User: A phenylalanine on a helix of the acyl carrier protein ScoB lies within the site this nanobody covers. How do substitutions in the nanobody change the fit?

Target: MPAPLTLDGFRADLAEFLYQQPDEVDLEENPLYAGLDSLRIVTLIERWRETGADVSFIELAECTSFDQWWQLLSARQGGAGHVTA

Starting binder: EVQLVESGGGLVQPGGSLTLSCAASGFLSDNDYLAWYRQAPGKKRELVAGILRDGYTEYADSVKGRFTISRDNAKNSVYLQMNSLRAEDTAVYYCAAVRLNYLLGGAIYYWGQGTLVTVSS

Predicted structure:
């Protein structure tokens, strides 16, 4: 199992696609206003899926801030990696 | 404005197959996510499968390996091939277009009227 995505890792992934430093990433900003198109969003989804955080394009598209993205991803790392019968 | 018209629903026995079709007309954006949703009586509408124009697809866990979504960009059409159908697949299936709202954020949904699929012995 790869290591779970951390908030610092999340910021670093966003910074890469926004051409920013991680400490410049504004988690309150709307992802669409920041300039992320569907291709970049999909690339991030596929990367984060490899860390065990399985989120869909629809779920992210309905969010209005990167903080909402982080809340989904962080919740799924516990849920996605643990299945009760 | 996008208009969506589904077809292909019907009665099928368990283990059978159906292909649903959806024709989209009006203005589609390059970033529009085309999808099939379904709603069984007394249940919430749920995503079954979705596709972006670049070929990215998503599937509900309950249909993975049995259903395949595809699209024909030249015809603005999306298809759902449903194999190995089960009674729990019985539902009204809705075609949807989901558009990213770059102005206000979030997503805008356009819905078809639905097509009934009944899986029964």
């Amino acid at each position: 199992m790869p290591a779970p995505l951390t908030l610092d890792g999340f910021r670093a992934d966003l910074a890469e696609f926004l051409y920013q430093q991680p400490d410049e990433v504004d988690l309150e900003e709307n992802p669409l206003y920041a300039g992320l198109d569907s291709l970049r969003i999909v690339t991030l989804i596929e990367r984060w899926r490899e860390t065990g955080a399985d989120v869909s394009f629809i779920e992210l598209a309905e969010c209005t801030s990167f903080d909402q993205w982080w809340q989904l991803l962080s919740a799924r790392q516990g849920g996605a990696g643990h299945v009760t019968a | 404005e996008v208009q969506l018209v589904e077809s292909g629903g019907g009665l099928v026995q368990p283990g059978g197959s159906l292909t649903l079709s959806c024709a989209a007309s009006g203005f589609l954006s390059d970033n529009d996510y085309l999808a099939w949703y379904r709603q069984a009586p007394g249940k919430k509408r749920e995503l079954v499968a979705g596709i972006l124009r670049d070929g990215y697809t998503e599937y509900a866990d309950s249909v993975k390996g049995r259903f395949t979504i595809s699209r024909d960009n030249a015809k603005n059409s999306v298809y759902l091939q449903m194999n190995s159908l089960r009674a729990e697949d019985t539902a009204v299936y809705y075609c949807a277009a989901v558009r990213l709202n770059y102005l206000l954020g979030g997503a805008i949904y356009y819905w078809g009227q639905g097509t009934l699929v009944t899986v029964s012995s």

Reply: The structures and binding effects are all predictions, not measurements, and may be mistaken. Numbering runs sequentially along each chain, without an antibody scheme. Binder Tyr33, Leu52, Glu58 and Leu100 initially surround that phenylalanine, target Phe57. The starting binder is the first working design, and only an improvement replaces it.

User: Is Y109E predicted to bind worse than the working design?

Reply: No, about equally. In CDR3, Tyr109's hydrogen bond to target Glu62 gives way to two neighboring negative charges. Contacts shift elsewhere, and new backbone bonds to target Asn30 and Tyr33 may compensate.

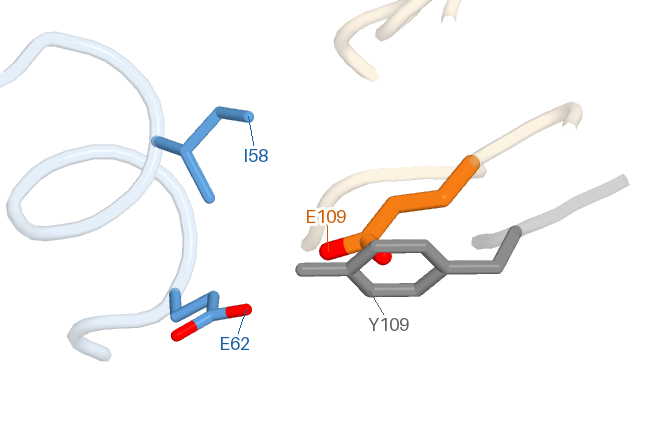
Y109E is shown with the old side chain gray, the new one orange, and target Ile58 and Glu62 blue. Here and below, any dashes link polar atoms that lie close in one sampled model; the description keeps to bonds found in a majority of the models.

User: True or false: L100Y with Y102W leaves predicted binding about equal.

Reply: False; it is worse. In CDR3, Leu100 rested against target Leu32, Phe57 and Ala61, and Tyr102 against Leu32. The larger rings may crowd this patch, but the variant has no reliable placement.

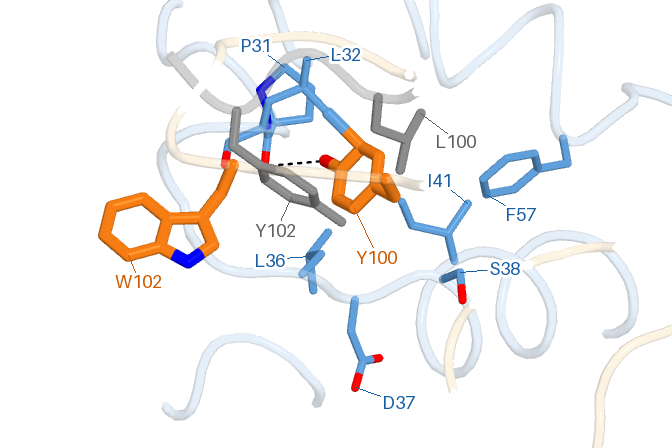
L100Y and Y102W appear with target Leu32, Ser38 and Phe57.

User: Is Y56E with Y102M a predicted improvement?

Reply: No, a step backward. CDR2's Tyr56 touched target Val42 and hydrogen-bonded to Arg49, while binder Tyr102 met target Leu32. With both rings gone the docking is uncertain, and neither substitution can be blamed alone.

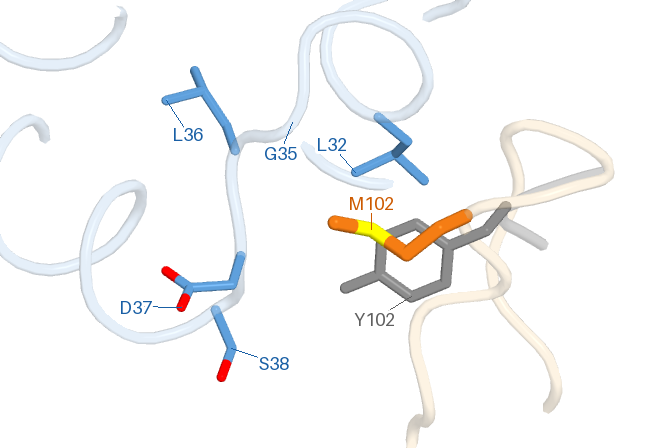
Y102M appears with target Leu32 and Asp37.

User: Is L52K with G105S expected to bind worse?

Reply: Yes, worse. CDR2's Leu52 lay against target Ser38 and Phe57, while CDR3's Gly105 grazed target Asn30, Leu32 and Tyr33. Burying a lysine may be costly, though no dependable structure emerges and the serine could contribute.

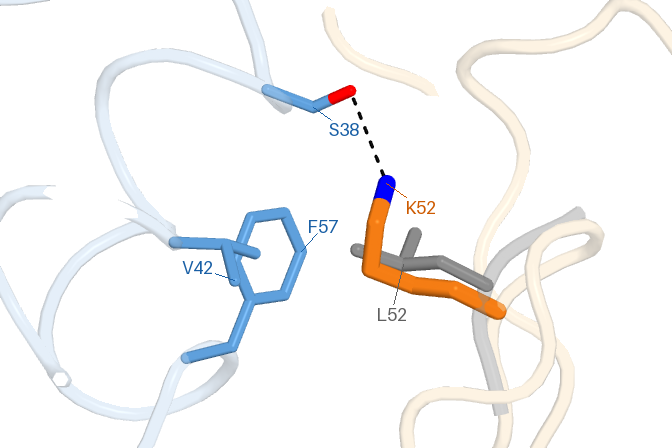
L52K appears with target Ser38, Val42 and Phe57.

User: Y33H matches the working design in predicted binding: true or false?

Reply: False; it binds worse. CDR1's Tyr33 covered target Phe57 and Ile58. The new contacts are unresolved, but a smaller, more polar histidine probably suits that greasy pair less well.

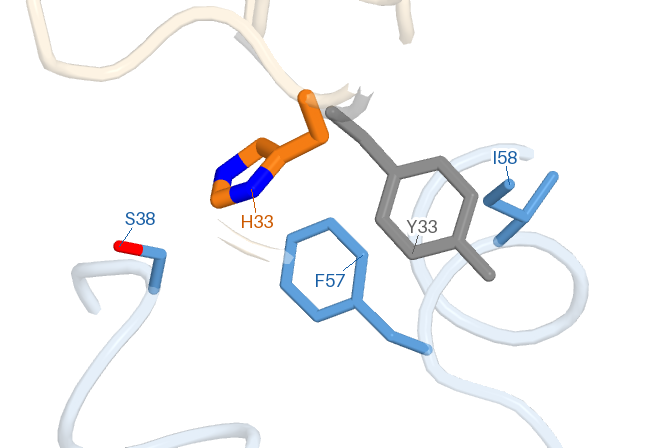
Y33H appears with target Phe57 and Ile58.

User: Does Y102F improve predicted binding?

Reply: No, it is roughly equal. Phenylalanine keeps tyrosine's contact with target Leu32 and also reaches Asp37, suggesting that the hydroxyl is dispensable.

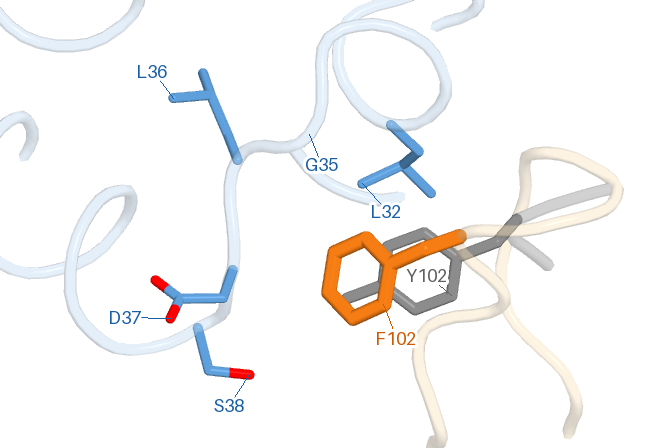
Y102F appears with target Leu32 and Asp37.

User: Does L103I weaken modelled binding?

Reply: No, it is equivalent. CDR3's Leu103 made a backbone hydrogen bond to target Tyr33, which isoleucine only brushes, so that bond seems to matter little.

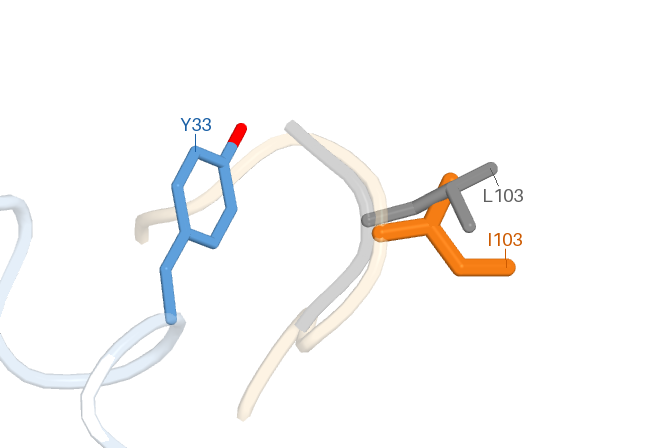
L103I appears with target Tyr33.

User: True or false: N31D with Y33L leaves predicted affinity about the same.

Reply: False; it binds better and becomes the working design. In CDR1, Asn31 hydrogen-bonded to target Ser38, while Asp31 nestles against it and bonds to both its side chain and backbone. Binder Leu33 keeps tyrosine's contacts with target Phe57 and Ile58. Either substitution could contribute.

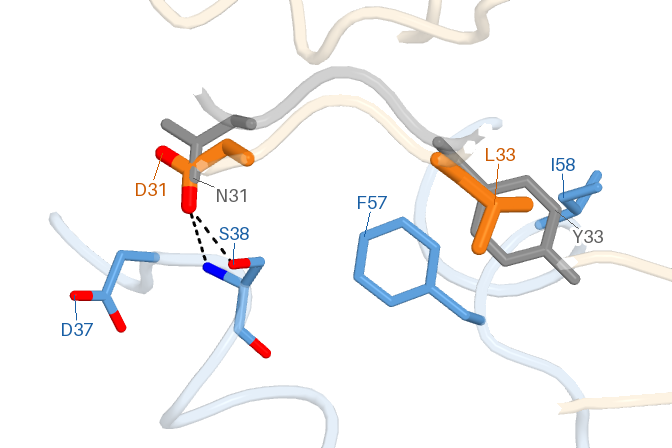
N31D and Y33L appear with target Ser38, Phe57 and Ile58.

User: Is G106H predicted to improve on that?

Reply: Yes, greatly, and it is carried forward. CDR3's Gly106 skimmed target Leu32, Ala61, Glu62 and Cys63, while histidine skims only Leu32. Elsewhere, binder Asp31 adds a backbone bond to target Ser38, and binder Leu52 and Val98 meet target Val42 and Ile58, respectively. The histidine's own contacts do not explain the gain.

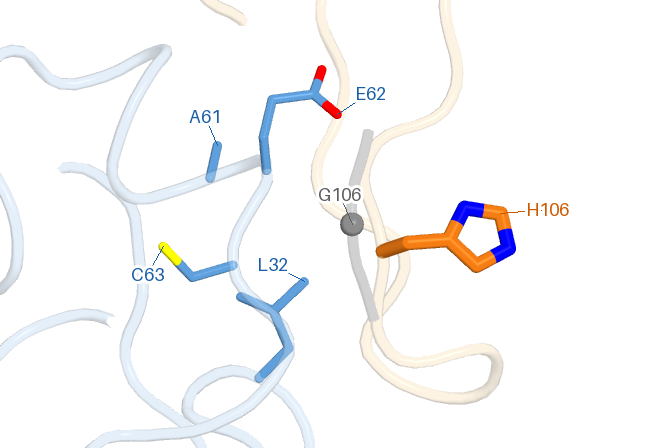
G106H appears with target Leu32, Ala61, Glu62 and Cys63.

User: Is D31N with L33D predicted to bind worse?

Reply: Yes, far worse. The pair removes the carboxylate bonded to target Ser38 and puts a charge where leucine covered target Phe57 and Ile58. Both could hurt, and the variant cannot be placed with confidence.

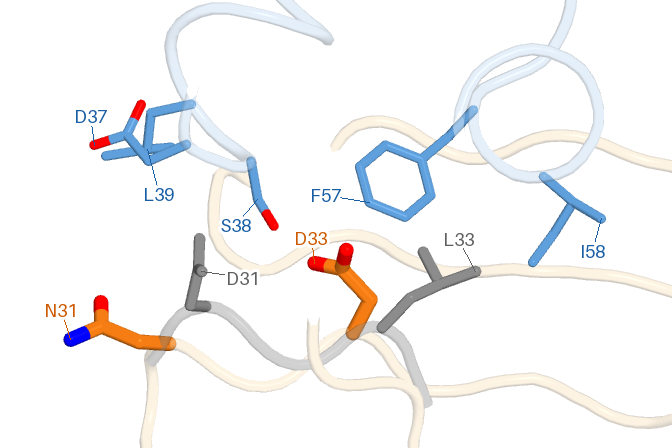
D31N and L33D are laid onto the earlier design's pose, with target Ser38, Phe57 and Ile58.

User: Y109N leaves computed binding about equal: true or false?

Reply: True. Asparagine loses tyrosine's hydrogen bond to target Glu62 and makes no lasting contact, again suggesting that this bond is optional.

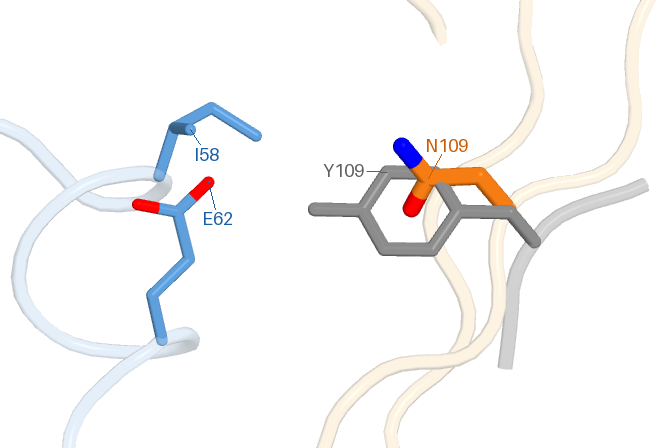
Y109N appears with target Ile58 and Glu62.

User: Is Y56I with A107F an expected improvement?

Reply: No, a large step backward. Binder Tyr56 spanned target Val42, Ile45 and Phe57 and bonded to Phe57's backbone, while CDR3's Ala107 grazed target Leu32 and Ala61. Lost reach or added bulk could be responsible, but the new arrangement is uncertain.

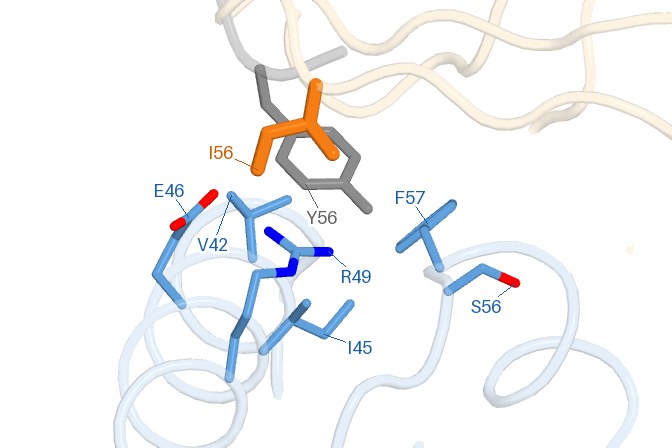
Y56I appears with target Val42, Ile45 and Phe57.

User: Does L33G with L103V weaken predicted binding?

Reply: Yes, severely. Glycine loses leucine's hold on target Phe57 and Ile58, whereas binder residue 103 brushes target Tyr33 both before and after. That makes L33G the likelier cause, though it is not isolated.

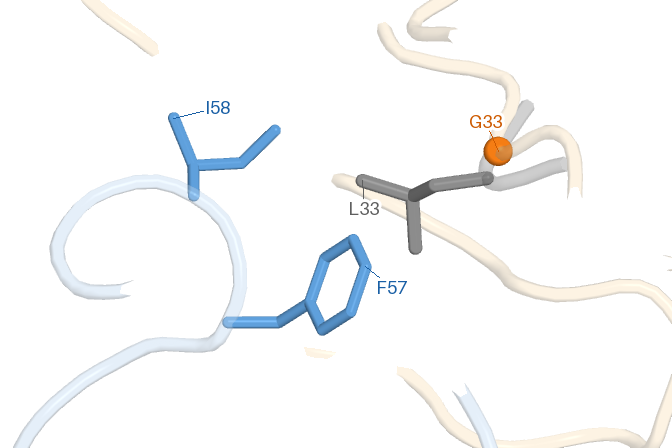
L33G appears with target Phe57 and Ile58.

User: True or false: L33D alone leaves predicted binding about equal.

Reply: False; it is far worse, even with binder Asp31 retained. No trustworthy complex emerges, but a short, charged side chain is probably a poor replacement for leucine against nonpolar target Phe57 and Ile58.

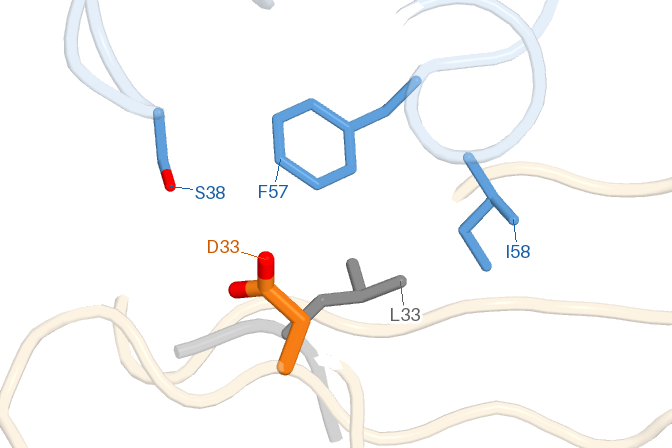
L33D appears with target Phe57 and Ile58.

User: Is E58N a predicted improvement?

Reply: No, a step backward. CDR2's Glu58 lay along target Ser56 and Phe57 and hydrogen-bonded to the backbone of target Phe57 and Ile58. Asparagine only grazes Ser56, apparently too short to make those bonds.

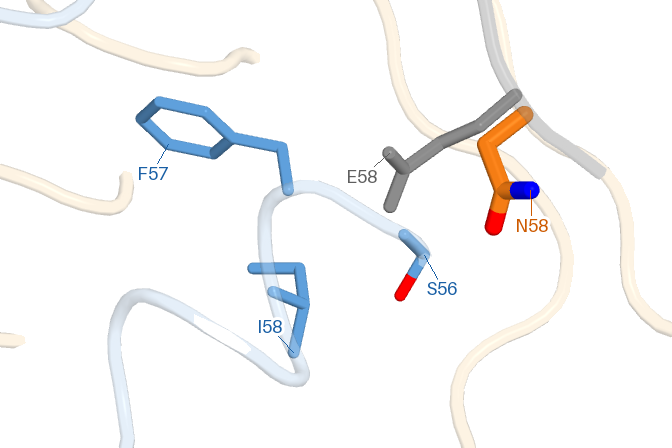
E58N appears with target Ser56, Phe57 and Ile58.

User: Is R53Y expected to bind worse?

Reply: No, better, and it joins the working design. CDR2's Arg53 had no consistent contact, and tyrosine just reaches target Leu39. The benefit may be indirect: binder Tyr56 gains a hydrogen bond to target Arg49, and framework Lys64 a salt bridge with target Asp54.

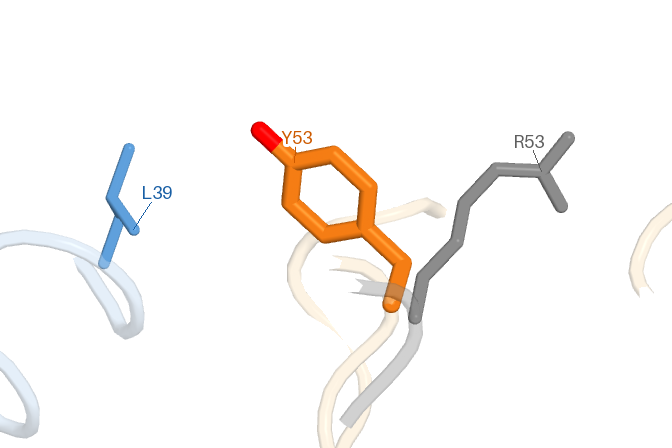
R53Y appears with target Leu39.

User: D31N alone leaves modelled binding about equal: true or false?

Reply: False; it is worse. Asparagine still touches target Ser38 and bonds through its own backbone, but loses aspartate's side-chain hydrogen bonds. Those apparently outweigh any repulsion from nearby target Asp37.

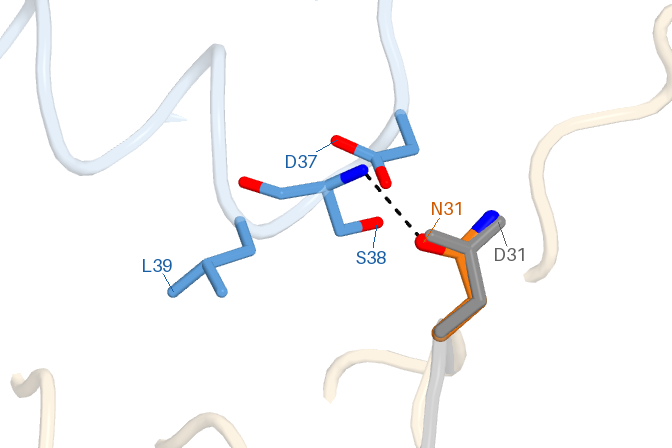
D31N appears with target Asp37 and Ser38.

User: Does L33W improve predicted binding?

Reply: No, it is roughly equal, so leucine stays. Tryptophan covers the same target Phe57 and Ile58, while binder Leu47 and Tyr56 lose some packing. The position seems to accept hydrophobic side chains of quite different sizes.

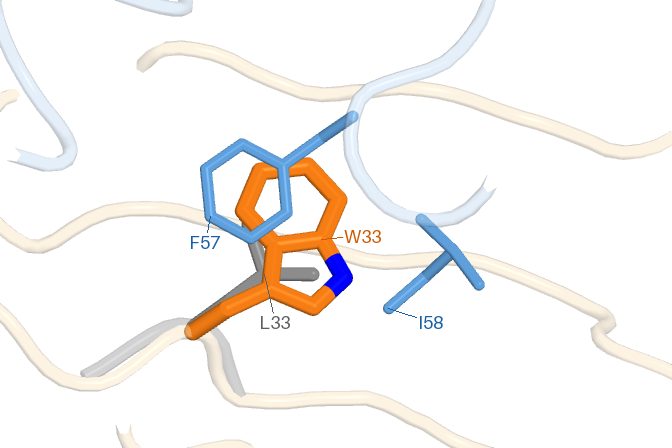
L33W appears with target Phe57 and Ile58.

User: Is L100R predicted to bind worse?

Reply: Yes, far worse. Arginine keeps leucine's contacts with target Leu32 and Phe57 and bonds to the backbone of target Leu36, but leaves Ser38. Binder Asp31 also loses its backbone bond to that serine. A charge in this nonpolar patch probably costs more than the new bond repays.

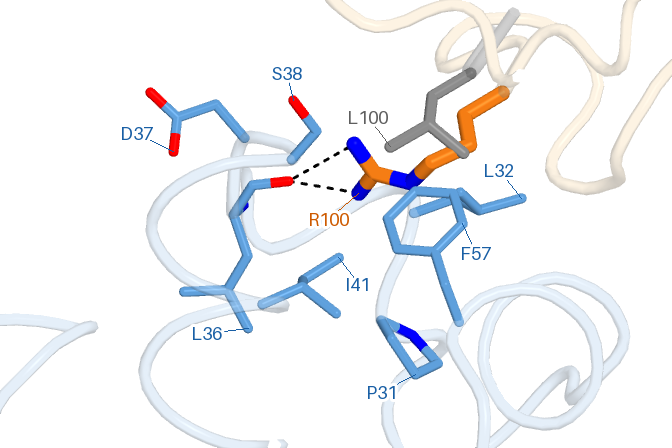
L100R appears with target Leu32, Leu36, Ser38 and Phe57.

User: Which design ranks highest, and what does this target want from a binder?

Reply: The design carrying N31D, Y33L, R53Y and G106H ranks highest, and is predicted to bind far better than the start, with a confidently modelled interface.

Its sequence: EVQLVESGGGLVQPGGSLTLSCAASGFLSDDDLLAWYRQAPGKKRELVAGILYDGYTEYADSVKGRFTISRDNAKNSVYLQMNSLRAEDTAVYYCAAVRLNYLLGHAIYYWGQGTLVTVSS

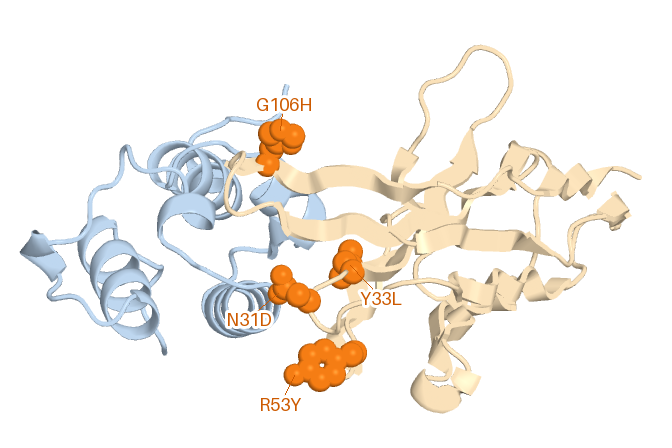
The whole complex shows the target in pale blue and the binder in pale orange, with N31D, Y33L, R53Y and G106H as orange spheres.

The predictions favor hydrophobic cover for target Phe57, Ile58 and Leu32, with leucine or tryptophan at binder position 33 and leucine at 100. Around that core they favor carboxylates that accept hydrogen bonds: binder Asp31 at target Ser38, and binder Glu58 at the backbone of target Phe57 and Ile58.

They also favor binder His106 and Tyr53, although both make little direct contact. Binder Leu52 and Tyr56, against the helix bearing target Val42, look worth keeping, but that evidence comes from paired substitutions. Binder positions 102, 103 and 109 tolerate the single substitutions tried.

The changes to avoid in the binder, by these predictions, are a tiny, polar or charged residue at 33, arginine at 100, and asparagine in place of the carboxylate at 31 or 58.